Interviewer: What surface does this binder cover? The target is a putative signal peptide protein from Oliverunavirus.

Target sequence: MKFIIALIIGVLYAGNVTAQNQYVSTDNYGGLVHQYIEAAEILEEFQTLVVFDKACVSACTIYLSTEYTFPKCMKKGTIFGFHKPRFTKDTKVKDQNYLDLMIRAMWNSYPQPIKDYLTIHGWPEGNKYTIMLDKDMEGVLPYC

Starting binder: MRFLKKEKNEEYEVEMPPESEEDREFFKKYVKIYAKKNDDDDDDDDEEIEKELDELMKEFNKKR

Designer: The 64-residue binder runs a long loop over the target's helices and loops, while its two helices cover a patch around target I79, Y129 and I131. All structures and binding outcomes here are predicted by computer, not measured.

Interviewer: True or false: with E15D and P18V in the binder's loop, predicted binding falls.

Designer: False; it stays about level. The shorter D15 keeps the salt bridge and backbone hydrogen bond to target R86. V18 adds a backbone bond to target Y29, without evident benefit. The start remains the running best.

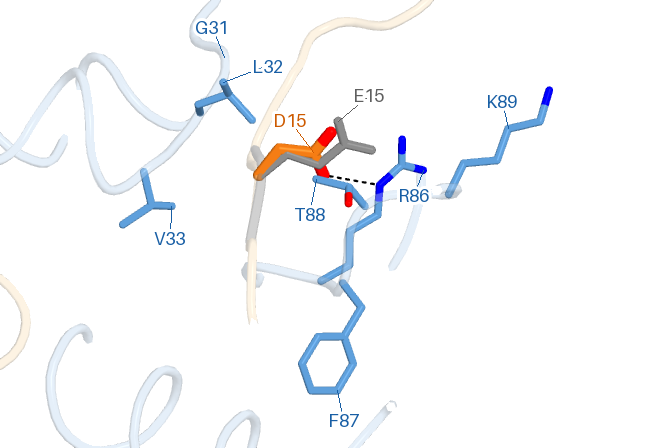
E15D near target L32, R86 and T88, with the old side chain gray, the new orange and the target blue. Here and below, any dashes link polar atoms that lie close in one sampled model; the discussion ignores those that don't recur across predictions.

Interviewer: Is predicted binding preserved, improved or reduced by M16Y with Y34D?

Designer: Reduced, and the pose becomes uncertain. M16 nestled against target A59, H83 and M106, while Y34, on the first helix, lay against target I79 and L133 and hydrogen-bonded to D134. Crowding at 16 or the lost ring at 34 could be responsible.

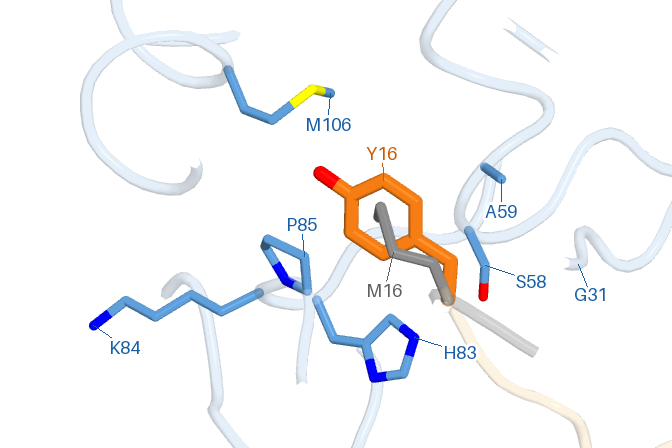
M16Y beside target A59, H83 and M106.

Interviewer: Do K8R and Y34D hurt or help?

Designer: They hurt the prediction. R8 gains a salt bridge to target E38, but D34 gives up the ring's packing and brings negative charge near target D134, which probably outweighs it.

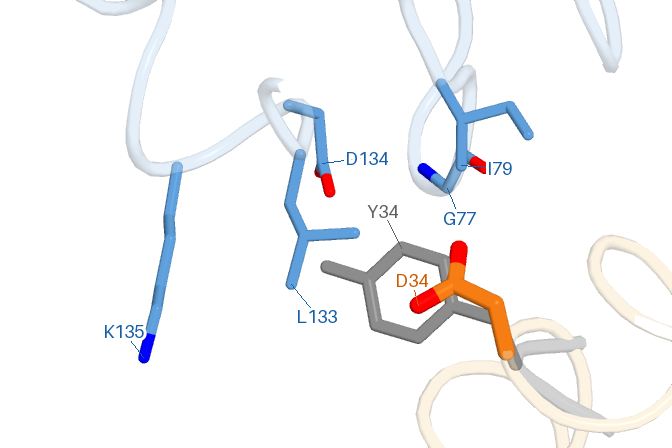
Y34D near target I79, L133 and D134.

Interviewer: True or false: M16Q, P18L and Y34W weaken predicted binding.

Designer: True, by a wide margin. P18 touched target Y29, and the other two sites were closely packed. With no reliable pose, I can't apportion blame.

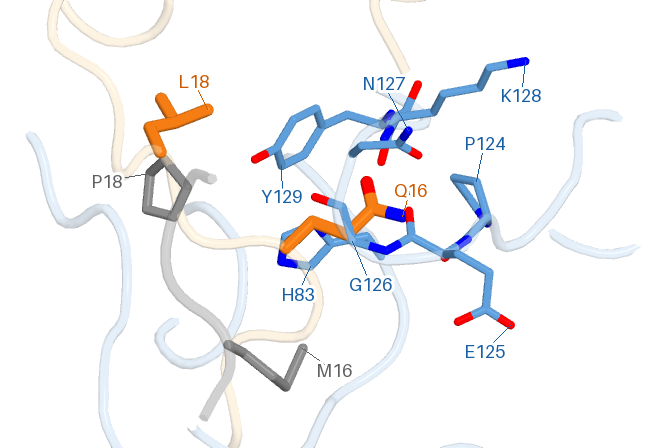
M16Q and P18L, overlaid on the earlier pose, with target H83, N127 and Y129.

Interviewer: Where do L4W, Y12V and E19G leave predicted binding?

Designer: Reduced. W4 reaches more of the target's helices, but V12 loses target V93 and D95, and G19 gives up the salt bridge to target R86. Those loop losses may outweigh the added packing.

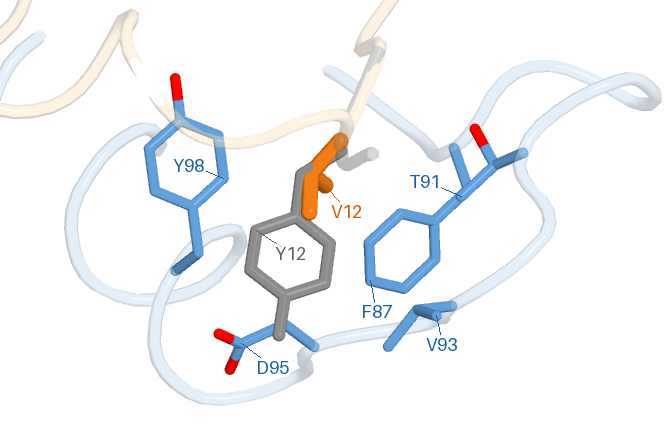
Y12V near target F87, V93, D95 and Y98.

Interviewer: Do E7F and E15Y help or hurt?

Designer: Neither, in the prediction. E7 only grazed the target, whereas F7 covers its Y98, L101 and M102. Y15 trades the salt bridge to target R86 for a hydrogen bond, and binder M1 loses contacts, so the changes may cancel.

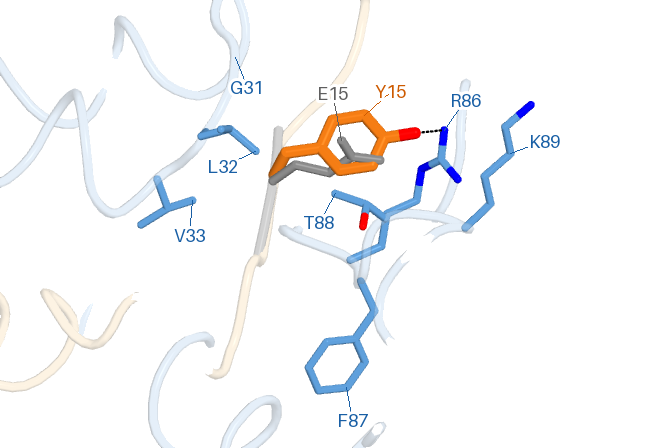
E15Y beside target L32, R86 and F87.

Interviewer: True or false: E19R, F60Y and R64H lower predicted binding.

Designer: True, and the placement is doubtful. E19 paired with target R86, so arginine there might be repelled. But F60 and R64, which touched target Y129 and K128 respectively, changed too.

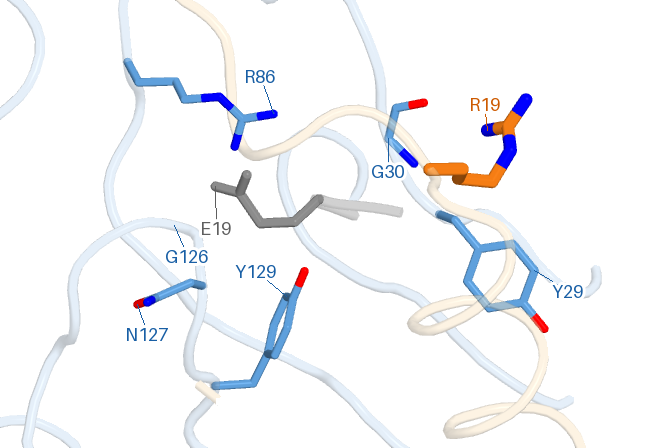
E19R, overlaid on the earlier pose, near target R86, N127 and Y129.

Interviewer: Do E11F, E13Q and Y34F preserve, improve or reduce predicted binding?

Designer: They reduce it, leaving no dependable pose. E11 hardly met the target, and E13's backbone bonded to target T88 and T91. Phenylalanine lacks the hydroxyl Y34 offered target D134, one possible cause.

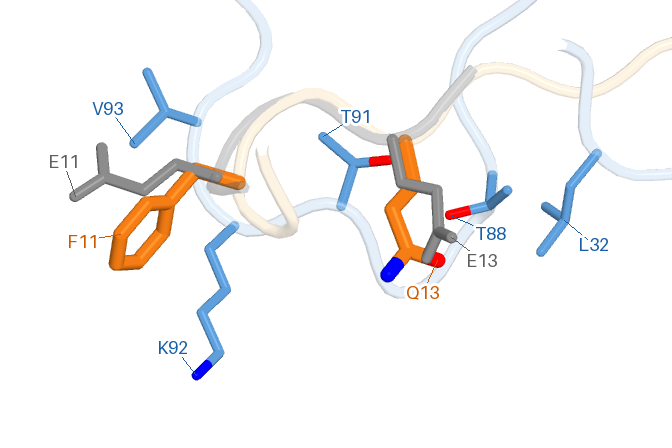
E13Q and E11F near target T88, T91 and V93.

Interviewer: Say whether E13Q with N38Y hurts or helps.

Designer: Neither; predicted binding holds. Q13 keeps backbone bonds to target T88 and T91, so that swap seems tolerable. Y38, on the first helix, adds a hydrogen bond to target D134, while binder R2 loses its salt bridge to target E41.

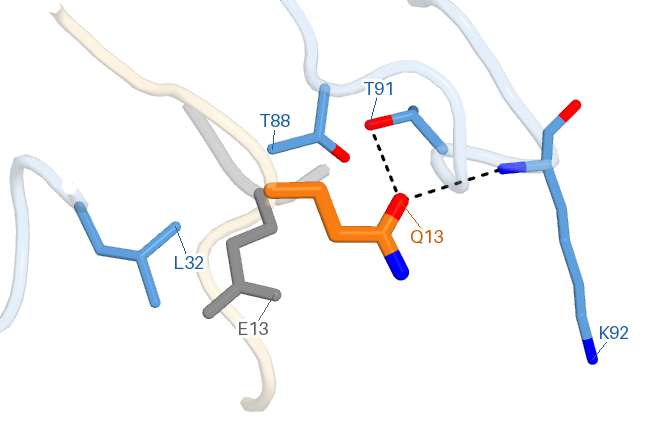
E13Q near target T88 and T91.

Interviewer: True or false: with E7V, M16Y and Y34I, the binder is expected to bind less well.

Designer: True, far less well, with no trustworthy pose. Position 7 had little contact to lose, so I suspect the bulk at 16 or the missing tyrosine at 34.

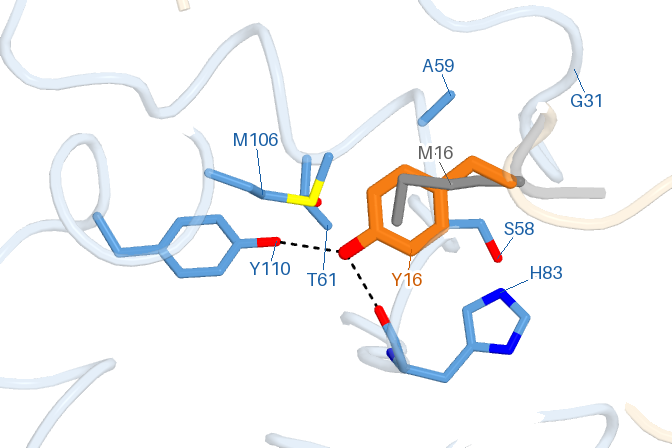
M16Y near target A59, T61, H83 and M106.

Interviewer: How does predicted binding fare with L4F and Y12R?

Designer: It's preserved. F4 shifts from target I37 and A105 toward Y98 and L101. R12 loses some packing but forms a salt bridge with target D95, perhaps compensating.

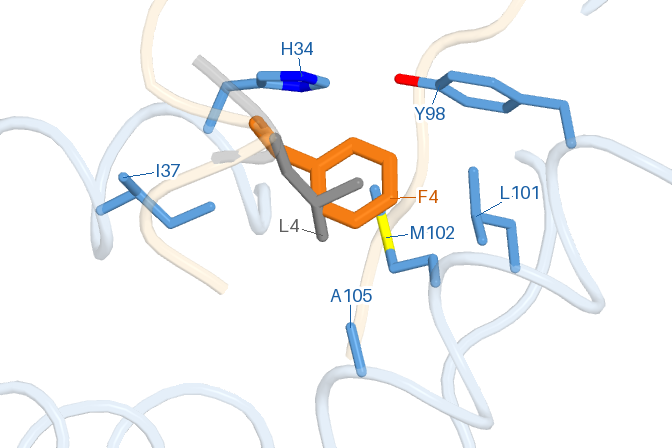
L4F among target I37, Y98, L101 and M102.

Interviewer: Do M16E and P17A hurt or help?

Designer: They help the prediction, and this variant becomes the running best. E16 keeps the backbone bonds to target G31 and A59 and most of methionine's packing. Unlike proline, A17 has a backbone NH, and its backbone now bonds to target R86. That may matter, though neither swap is tested alone. Binder E19 loses its salt bridge, so that pairing looks dispensable.

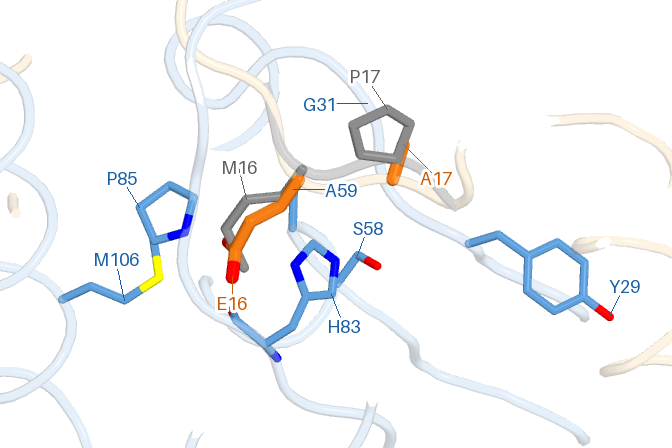
M16E and P17A near target G31, A59 and H83.

Interviewer: True or false: adding E13A and R24V weakens predicted binding.

Designer: False; it strengthens, and both carry forward. A13 lets go of target T88 but keeps its backbone bond to T91, and V24, on the first helix, still touches target Y29. Binder E11 gains backbone bonds to target K92 and V93, suggesting a better-seated loop.

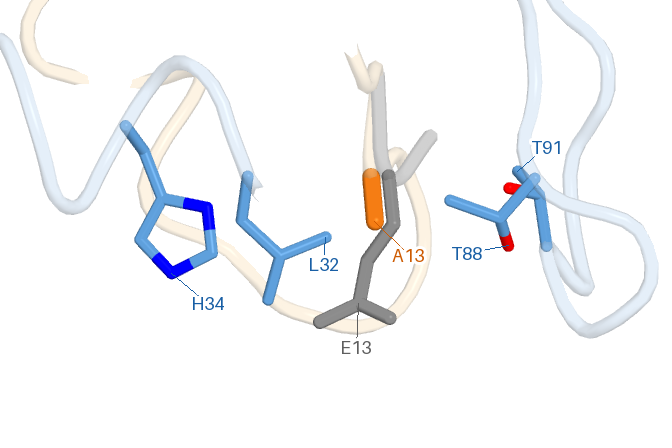
E13A near target T88 and T91.

Interviewer: Is predicted binding preserved, improved or reduced after M1L, E11D and R64Q?

Designer: Improved, giving a new running best. L1 keeps the nonpolar contacts with target I37, I62 and M106 and adds S109. D11 forms a salt bridge with target K92. At the binder's tail, Q64 hydrogen-bonds to target N127 and removes a positive charge beside K128. Any of these could contribute.

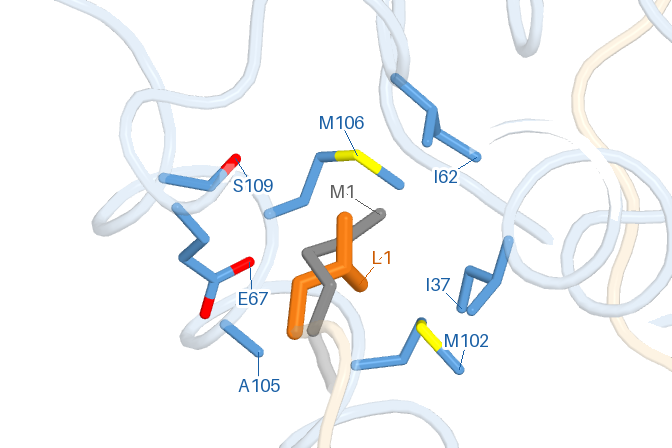
M1L among target I37, I62, M106 and S109.

Interviewer: Do the helix swaps F27M, M57F and F60T help or hurt?

Designer: They hurt the prediction badly. M27 and F57 keep the same target neighbours, but T60 loses hold of target Y129, and binder E19 and D23 lose bonds to target N127. The packing around Y129 probably needs the original shapes.

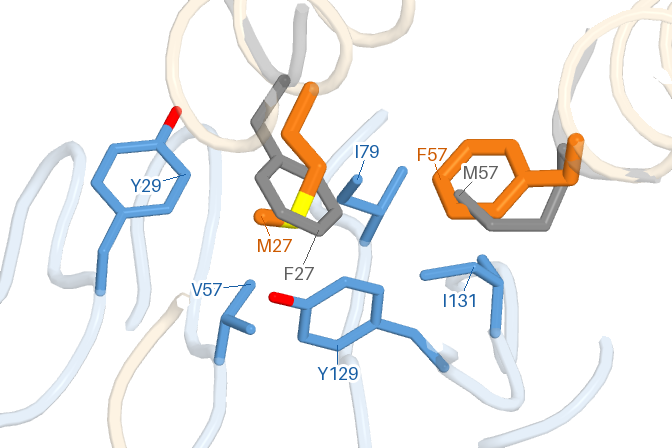
F27M and M57F near target Y29, Y129 and I131.

Interviewer: True or false: Y12I and V31Q lower predicted binding.

Designer: False; it's about equal, so the running best stands. I12 keeps tyrosine's partners and adds target F87. Q31, on the first helix, bonds to the backbone of target G77, while binder Y34 slips off target I79.

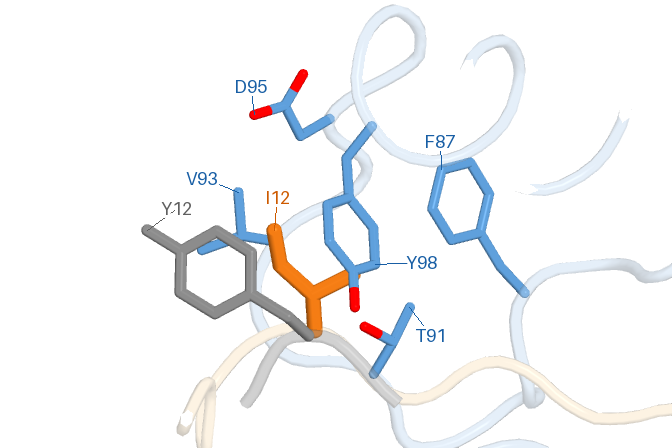
Y12I near target F87, V93 and Y98.

Interviewer: What happens to predicted binding with D11E and L56M?

Designer: It's preserved, and neither swap is kept. E11 loses the salt bridge to target K92 but retains both backbone bonds, which may matter more. Position 56, on the second helix, has no lasting target contact either way.

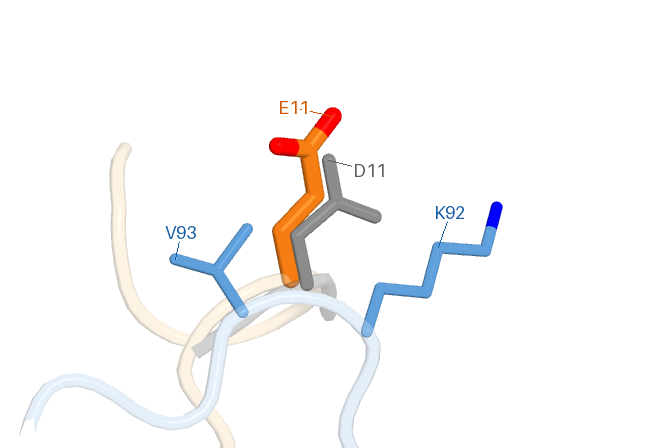
D11E beside target K92 and V93.

Interviewer: Which design is best overall?

Designer: The one carrying M1L, E11D, E13A, M16E, P17A, R24V and R64Q. Its modelled interface is confident, and it is predicted to bind far better than the start.

Final binder: LRFLKKEKNEDYAVEEAPESEEDVEFFKKYVKIYAKKNDDDDDDDDEEIEKELDELMKEFNKKQ

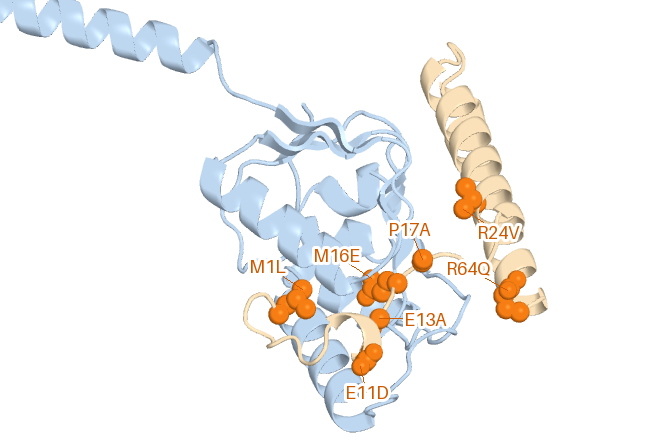
The final complex, with the target pale blue, the binder pale orange and changed side chains as orange spheres.

Interviewer: What does this target want from a binder?

Designer: The predictions favor an extended loop whose backbone bonds to the target from binder positions 11 to 17, with an acid at 11, alanine at 13 and 17, and glutamate at 16. Nonpolar side chains at 1, 4 and 14 cover the target's helices, and glutamine at 64 suits target N127. On the binder's helices, they favor keeping F27, M57 and F60 around target Y129, and Y34 beside target D134.

Every variant replacing Y34, E19 or F60 is predicted to bind worse, as are those with tyrosine or glutamine at 16. Those swaps always come with others, so they are cautions rather than isolated causes. Positions 12 and 15 look more forgiving, and extra contacts alone don't reliably improve the prediction.